The target is a phage head closure protein from Massilia, or possibly one domain of it. The site combines strands, which carry a tryptophan and an arginine, with neighbouring loops that supply further arginines.

Target sequence: MMNDRITLQRPGPGAGKLRAADAWVKVTEVWAKVLFPSGIEVVRAGTEVSIVKCSVRIRARRDIDTSWCVMFKGKAYDVESALPDTKDSQFMFLVCKGVS

The binder is a nanobody, starting from this sequence: QVQLQESGGGLVQAGGSLRLSCAASGSISSDAELTWYRQAPGKQREWVATMFSDGFPDYASSVEGRFTLSRDNAKNTVYLQMNSLKPEDTAVYYCNLMDYEGSYWGQGTQVTVSS

Computed backbone of the complex, before any changes:
């Protein structure tokens, strides 16, 4: 069940021009299921700075690409890939990366 | 609690058009995602289309280019315009709304496409 609320953000207009390329534009909030891989990333969180990966399942929308990020519980996670759910085309997975 | 009522179903010849409505009993919240499903007898429920809260739509490949979502916020209603209907579109069509309070289903409306 998708009980998590996330914000989808894309790079601002004029990326690669004279405007600030790292400014984020909020696209929308969507319902999601956010899962953090068990074991490795969580267990290693106490060693210093660890790379945090998560899987974000949302209803499918085809405007998302790897330039976007997901904001969840105050933290930003860059979209590394946007993958269809091959077993249920209603959904998709965003494979995301951030720093804890 | 939001209650949903589908309407607009009926019998239509192949190649024809129908417009389904999903009317909500109260204001549709700004976080709502509204989804159309359909179920033919003896088959599993099939996803048809989703309208996100920002108005962005997505469609199942079997209906893309033929079906179009739209929304009338003043009437708390989402529409599914179905064009170029085929016999395989025959099903009971359901709308579902998901918001911060939960997931709500309508009772369904029958669409029958004769050849």
């Amino acid at each position: 069940m998708m009980n998590d609320r996330i914000t989808l953000q894309r790079p601002g207009p004029g990326a690669g021009k004279l405007r600030a390329a790292d400014a984020w534009v909020k696209v929308t909030e969507v319902w999601a299921k956010v899962l953090f891989p068990s074991g490795i990333e969580v267990v290693r969180a106490g060693t210093e700075v660890s790379i945090v990966k998560c899987s974000v399942r949302i209803r499918a929308r085809r405007d998302i690409d790897t330039s976007w990020c997901v904001m969840f519980k105050g933290k930003a996670y860059d979209v590394e890939s946007a993958l269809p759910d091959t077993k249920d085309s209603q959904f998709m997975f965003l494979v995301c990366k951030g720093v804890s | 609690q939001v209650q949903l009522q589908e309407s607009g179903g009926g019998l239509v010849q192949a190649g024809g058009s129908l417009r389904l409505s999903c009317a909500a009993s109260g204001s549709i919240s700004s976080d709502a995602e509204l989804t159309w499903y359909r179920q033919a007898p003896g088959k599993q429920r099939e996803w048809v289309a989703t309208m996100f809260s920002d108005g962005f739509p997505d469609y199942a490949s079997s209906v893309e280019g033929r079906f179009t979502l739209s929304r009338d916020n003043a009437k708390n209603t989402v529409y599914l315009q179905m064009n170029s209907l085929k016999p395989e579109d025959t099903a009971v069509y359901y709308c579902n709304l998901m918001d911060y309070e939960g997931s709500y289903w309508g009772q369904g409306t029958q669409v029958t496409v004769s050849s």

Residues are numbered sequentially along each chain, not by an antibody scheme. All structures and binding outcomes here are computed, not measured.

At the outset, the binder's CDR1 and CDR3 loops meet target Trp31, CDR2 lies along target Arg59 to Asp63, and the framework reaches target Ser89 and Gln90. Each variant is built on and compared with the reference, the best design up to that point. Changes always refer to the binder.

What is the verdict on p.Glu33Trp in CDR1: a help, a hindrance or neither?

Prediction: A major hindrance. Glu33 forms a salt bridge with target Arg59, rests against target Trp31 and hydrogen-bonds to its backbone. With tryptophan, no reliable binding arrangement emerges. The bulky, neutral ring probably cannot replace that network of polar contacts.

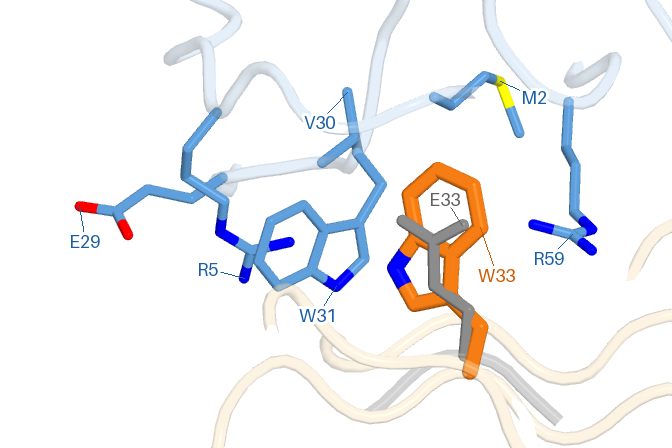
The p.Glu33Trp change overlaid on the reference pose near target Trp31 and Arg59, with the old side chain gray, the new one orange and target residues blue. In every panel, a dashed line is a polar contact in that particular model; a bond that most other predictions lack is treated as absent in the text.

What do p.Phe52Asp in CDR2 and p.Asp99Ala in CDR3 do to affinity?

Prediction: They lower it sharply. Phe52 nestles against target Val30, Arg59, Ala60 and Arg61, while Asp99 only grazes target Trp31. The variant's placement is uncertain. Losing the phenyl ring is the likelier cause, though the paired changes cannot be separated.

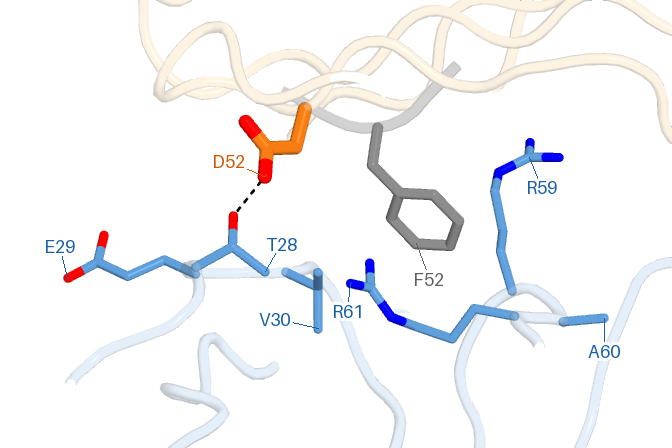
The p.Phe52Asp change beside target Val30 and Arg59 to Arg61.

What's the likely effect of p.Phe52Tyr?

Prediction: Likely a large loss in binding. Tyrosine keeps the ring and adds only a hydroxyl, yet the complex is no longer modelled with confidence. This suggests that the patch formed by target Val30 and Arg59 to Arg61 has little room for an extra polar group.

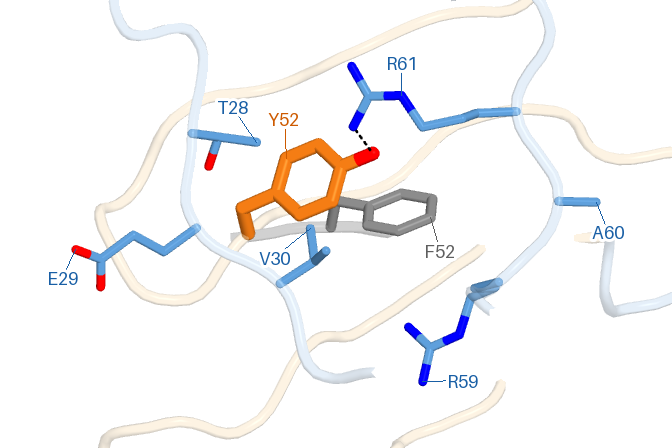
The p.Phe52Tyr change beside target Val30 and Arg59 to Arg61.

What consequence does p.Asp54Leu in CDR2 have for binding?

Prediction: Binding becomes much weaker. Asp54 touches target Thr28 and pairs with the positive charge of target Arg61. Leucine has a similar branched shape but no charge, and the variant finds no convincing fit. The salt bridge is probably what is missed.

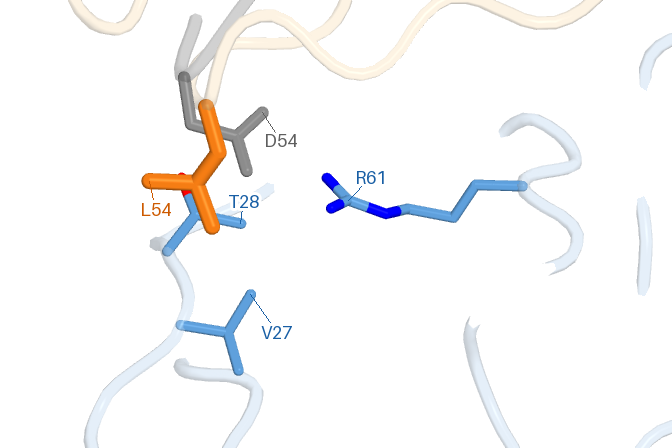
The p.Asp54Leu change overlaid on the reference pose near target Thr28 and Arg61.

Do p.Phe56Tyr in CDR2 and p.Tyr100Ile in CDR3 tend to improve or spoil binding?

Prediction: They tend to improve it, and this variant becomes the reference. Tyr56 keeps phenylalanine's contact with target Arg61 and Asp63 and adds a hydrogen bond to the backbone of target Arg62. Ile100 leans on target Trp31, as tyrosine does, while binder Asp58 loses touch with target Arg61. The new hydrogen bond is a plausible source of the gain, but neither change is tested alone.

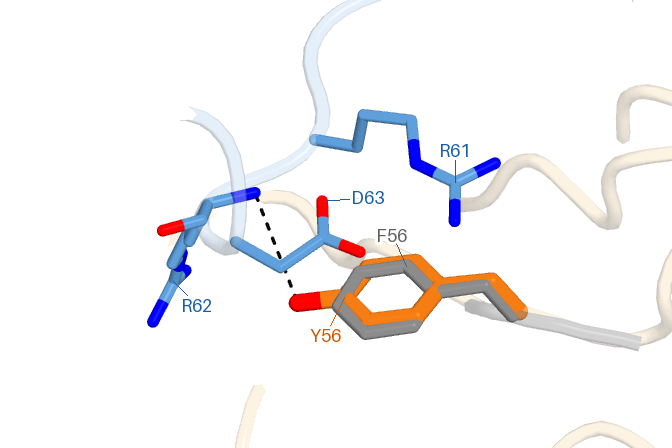
The p.Phe56Tyr change beside target Arg61, Arg62 and Asp63.

Is p.Tyr56Ile a help, a hindrance or neither?

Prediction: A serious hindrance, leaving the binder without a dependable position. Isolated from other changes, this one removes both the hydroxyl and the flat surface lying against target Arg61 and Asp63. Since phenylalanine also supports a modelled complex here, the ring appears to be the basic requirement.

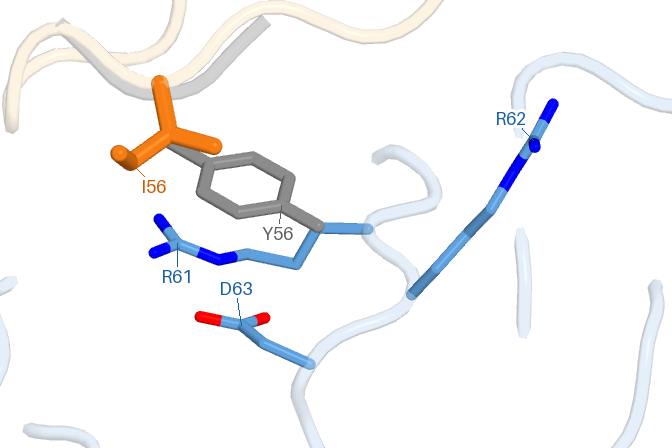
The p.Tyr56Ile change overlaid on the reference pose near target Arg61 to Asp63.

What do p.Glu33Gln, p.Thr50Met, p.Tyr56Ile and p.Ile100Val do to affinity?

Prediction: They lower it greatly, and no clear docking emerges. Gln33 lacks the charge to pair with target Arg59, Met50 lengthens a CDR2 side chain already touching that arginine, and Val100 offers target Trp31 less surface. Because p.Tyr56Ile is damaging by itself, the result says little about the others.

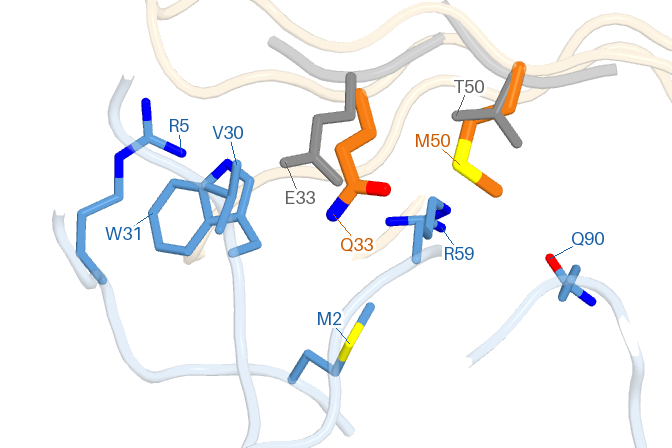
The p.Glu33Gln and p.Thr50Met changes overlaid on the reference pose near target Trp31, Arg59 and Gln90.

What's the likely effect of p.Phe52Leu with p.Asp54Glu?

Prediction: Likely a steep loss in binding, with the interface unresolved. Both changes look conservative. However, leucine lacks the flat face that Phe52 presents to target Val30 and Arg59 to Arg61, and glutamate extends the charge that meets target Arg61. Either could disturb a close fit.

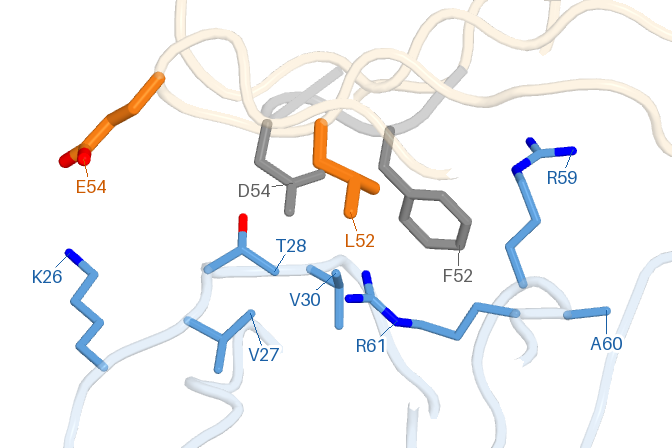
The p.Phe52Leu and p.Asp54Glu changes near target Thr28, Val30 and Arg61.

What follows for binding from p.Glu33Asp and p.Phe52Glu?

Prediction: Binding becomes far weaker, and the binder's location is in doubt. Asp33 may be too short to reach both target Arg59 and the backbone of target Trp31. Glu52 puts a charge where a ring sits in the reference. Adding acid near the target's arginines is apparently not enough to compensate.

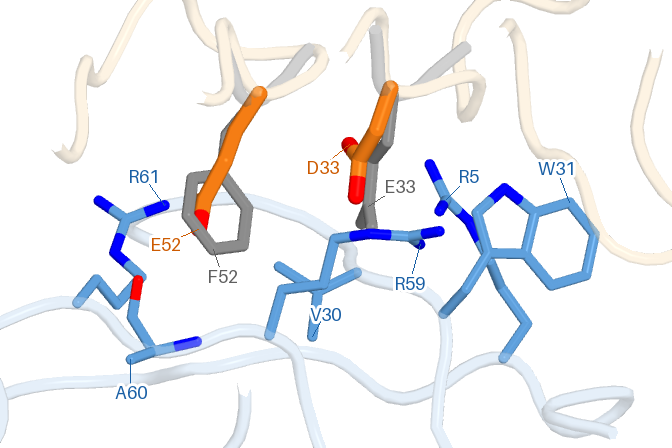
The p.Phe52Glu and p.Glu33Asp changes overlaid on the reference pose near target Trp31, Arg59 and Arg61.

Is binding improved or spoiled by p.Ser53His in CDR2 together with p.Ile100Tyr?

Prediction: It is badly spoiled, with no trustworthy model of the complex. Ser53 hydrogen-bonds to the backbone of target Glu29, a close approach that histidine may be too large to make. Tyr100 already lies against target Trp31 in the starting design, so suspicion falls mainly on His53, without proof.

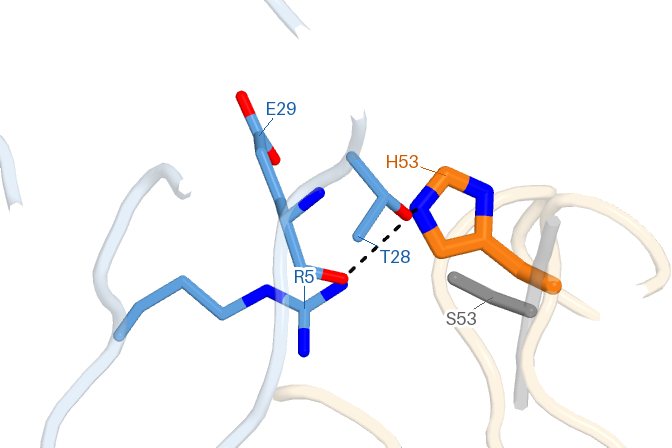
The p.Ser53His change beside target Thr28 and Glu29.

What is the verdict on combining p.Asp31Pro, p.Phe52Leu, p.Asp54Tyr and p.Tyr56Leu?

Prediction: A severe hindrance, and no firm pose results. In CDR1, Asp31 makes a backbone hydrogen bond to target Trp31, which proline's constrained backbone could upset. The other changes strip away the rings and the negative charge surrounding target Arg61. Any of these losses could contribute.

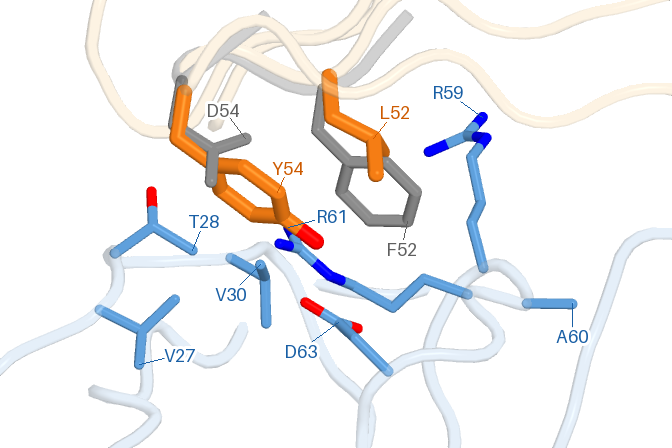
The p.Asp54Tyr and p.Phe52Leu changes overlaid on the reference pose near target Thr28, Val30 and Arg61.

What does p.Asp58Asn in CDR2 do to affinity?

Prediction: It raises it, making this variant the reference. Asp58 contacts target Ala60 and forms a salt bridge with target Arg62. Asn58 stays against Ala60, hydrogen-bonds to Arg62 and gains a hydrogen bond to the Ala60 backbone. An amide can donate as well as accept hydrogen bonds, which seems to outweigh the lost charge. Binder Glu64 may ease the trade, as it also pairs with target Arg62.

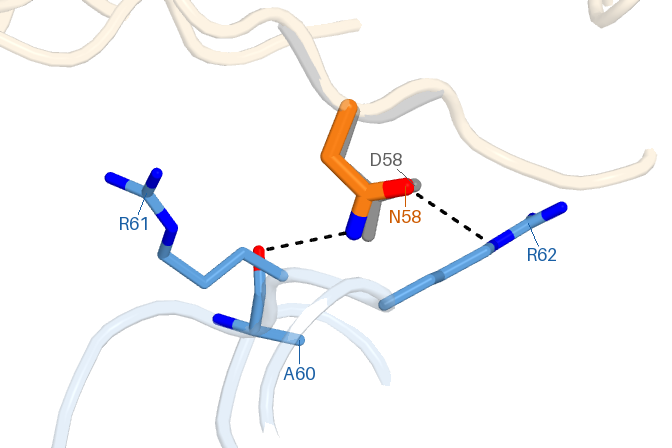
The p.Asp58Asn change beside target Ala60, Arg61 and Arg62.

What's the likely effect of p.Phe52Lys?

Prediction: Likely a heavy loss in binding, with no settled arrangement. Lysine replaces the ring with a flexible chain and brings a positive charge close to target Arg59 and Arg61. Repulsion may contribute, but neutral tyrosine also fares poorly, pointing to a specific need for phenylalanine's shape and nonpolar character.

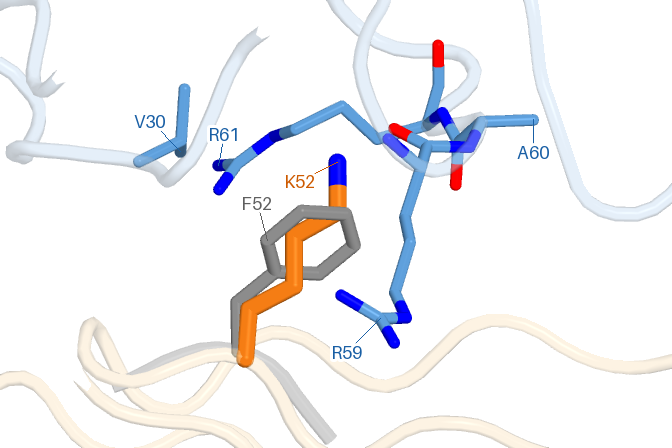
The p.Phe52Lys change overlaid on the reference pose near target Val30 and Arg59 to Arg61.

What consequence do p.Ser53Val, p.Asn58Arg, p.Asn96His and p.Asp99Leu have?

Prediction: Binding becomes much weaker, and the interface cannot be placed reliably. Valine removes the hydroxyl of Ser53, which in this reference hydrogen-bonds to target Thr28 and the backbone of target Glu29. Arg58 sets a positive charge beside target Arg62. In CDR3, Asn96 and Asp99 only brush target Arg59 and Trp31, respectively, so the CDR2 changes are the stronger suspects.

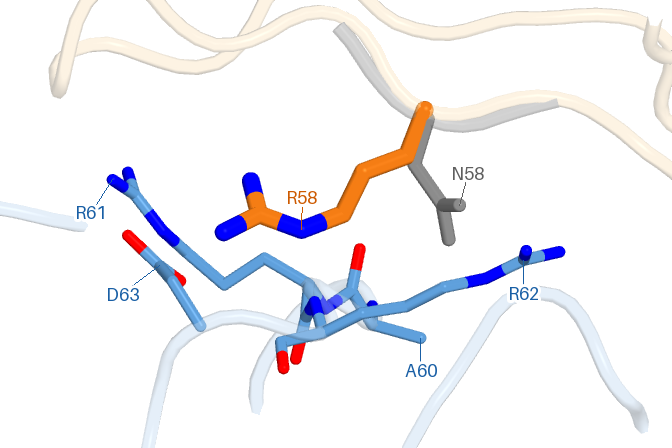
The p.Asn58Arg change overlaid on the reference pose near target Ala60 to Asp63.

Do p.Glu33Gln, p.Phe52Tyr, p.Asp54His and p.Asp99Ala tend to improve or spoil binding?

Prediction: They tend to spoil it severely, giving no credible pose. Gln33 and His54 remove the acids paired with target Arg59 and Arg61, while Ala99 alters a marginal contact with target Trp31. Tyr52 is already harmful alone, so the cost of the lost charges remains unclear.

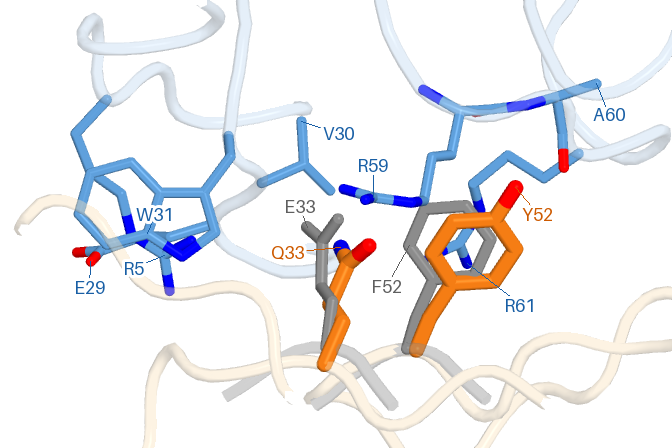
The p.Phe52Tyr and p.Glu33Gln changes overlaid on the reference pose near target Val30, Trp31 and Arg59.

Are p.Pro57Thr, p.Met98Phe, p.Ile100Phe and p.Glu101Trp a help, a hindrance or neither?

Prediction: A help, and the whole set passes into the reference. In CDR3, Phe98 keeps methionine's contacts with target Met2 and Trp31 and also reaches target Arg59, while Phe100 takes over isoleucine's place against target Trp31. Binder Thr35 loses its hydrogen bond to target Arg59. Aromatic rings suit tryptophan and arginine surfaces, which could explain the gain, though no change is isolated. Binder positions 57 and 101 make no lasting target contact before or after, so contacts cannot explain any part they play.

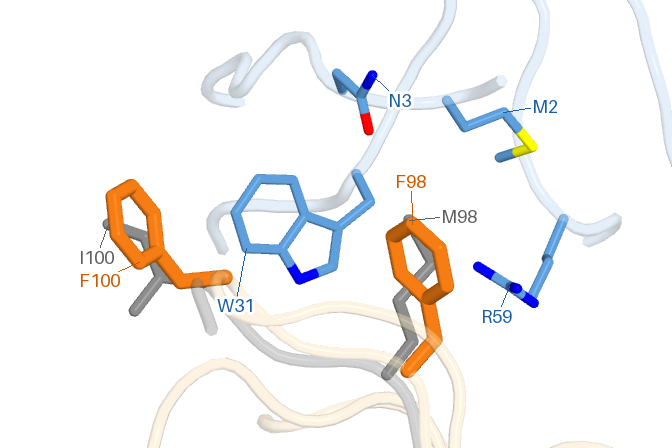
The p.Met98Phe and p.Ile100Phe changes near target Met2, Trp31 and Arg59.

What do p.Asp31Ile, p.Glu33Ile, p.Tyr56Lys and p.Asn58Leu do to affinity?

Prediction: They lower it drastically, leaving the binding mode undefined. Ile31 alters a residue resting on target Trp31, and Ile33 cannot form the salt bridge to target Arg59. Lys56 swaps a ring for a positive charge beside target Arg61, and Leu58 lacks the amide that bonds to target Ala60 and Arg62. The blame cannot be divided among them.

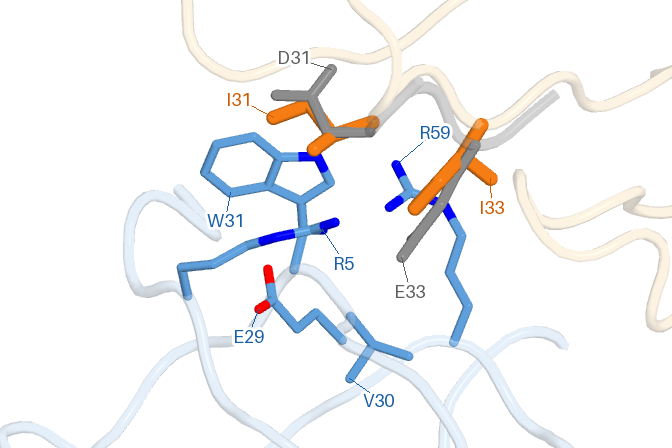
The p.Glu33Ile and p.Asp31Ile changes overlaid on the reference pose near target Val30, Trp31 and Arg59.

The best design overall carries p.Phe56Tyr, p.Pro57Thr, p.Asp58Asn, p.Met98Phe, p.Tyr100Phe and p.Glu101Trp relative to the start. It is predicted to bind far better than the starting nanobody, and its interface is modelled with confidence.

Final sequence: QVQLQESGGGLVQAGGSLRLSCAASGSISSDAELTWYRQAPGKQREWVATMFSDGYTNYASSVEGRFTLSRDNAKNTVYLQMNSLKPEDTAVYYCNLFDFWGSYWGQGTQVTVSS

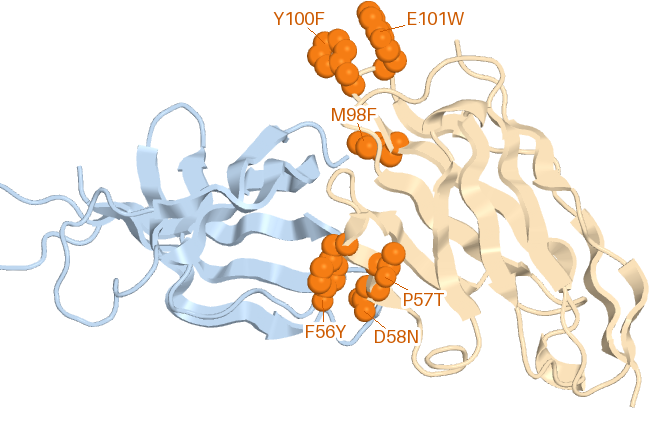
The whole final complex, with the target pale blue, the binder pale orange and side chains that differ from the start shown as orange spheres.

For this target, the predictions favor a binder that meets the arginines with well-placed acids and aromatic rings. Keep Glu33 against target Arg59 and Trp31, Asp54 against target Arg61, and Phe52 on the patch formed by target Val30 and Arg59 to Arg61. Binder position 56 appears to need a ring, with tyrosine adding a backbone hydrogen bond, and position 58 does better with asparagine than aspartate.

Around target Trp31, the favored design has phenylalanines at binder positions 98 and 100, although position 100 also accommodates tyrosine and isoleucine. Binder Asp31, Thr50 and Ser53 are sensible to retain, but are never tested alone. Framework Tyr37 and Trp47, which meet target Gln90, and Glu64, which pairs with target Arg62, are never varied.

The predictions argue against replacing Phe52, even with tyrosine, putting hydrophobic side chains in place of Glu33 or Asp54, removing the ring at binder position 56, or bringing positive charges up against the target's arginines.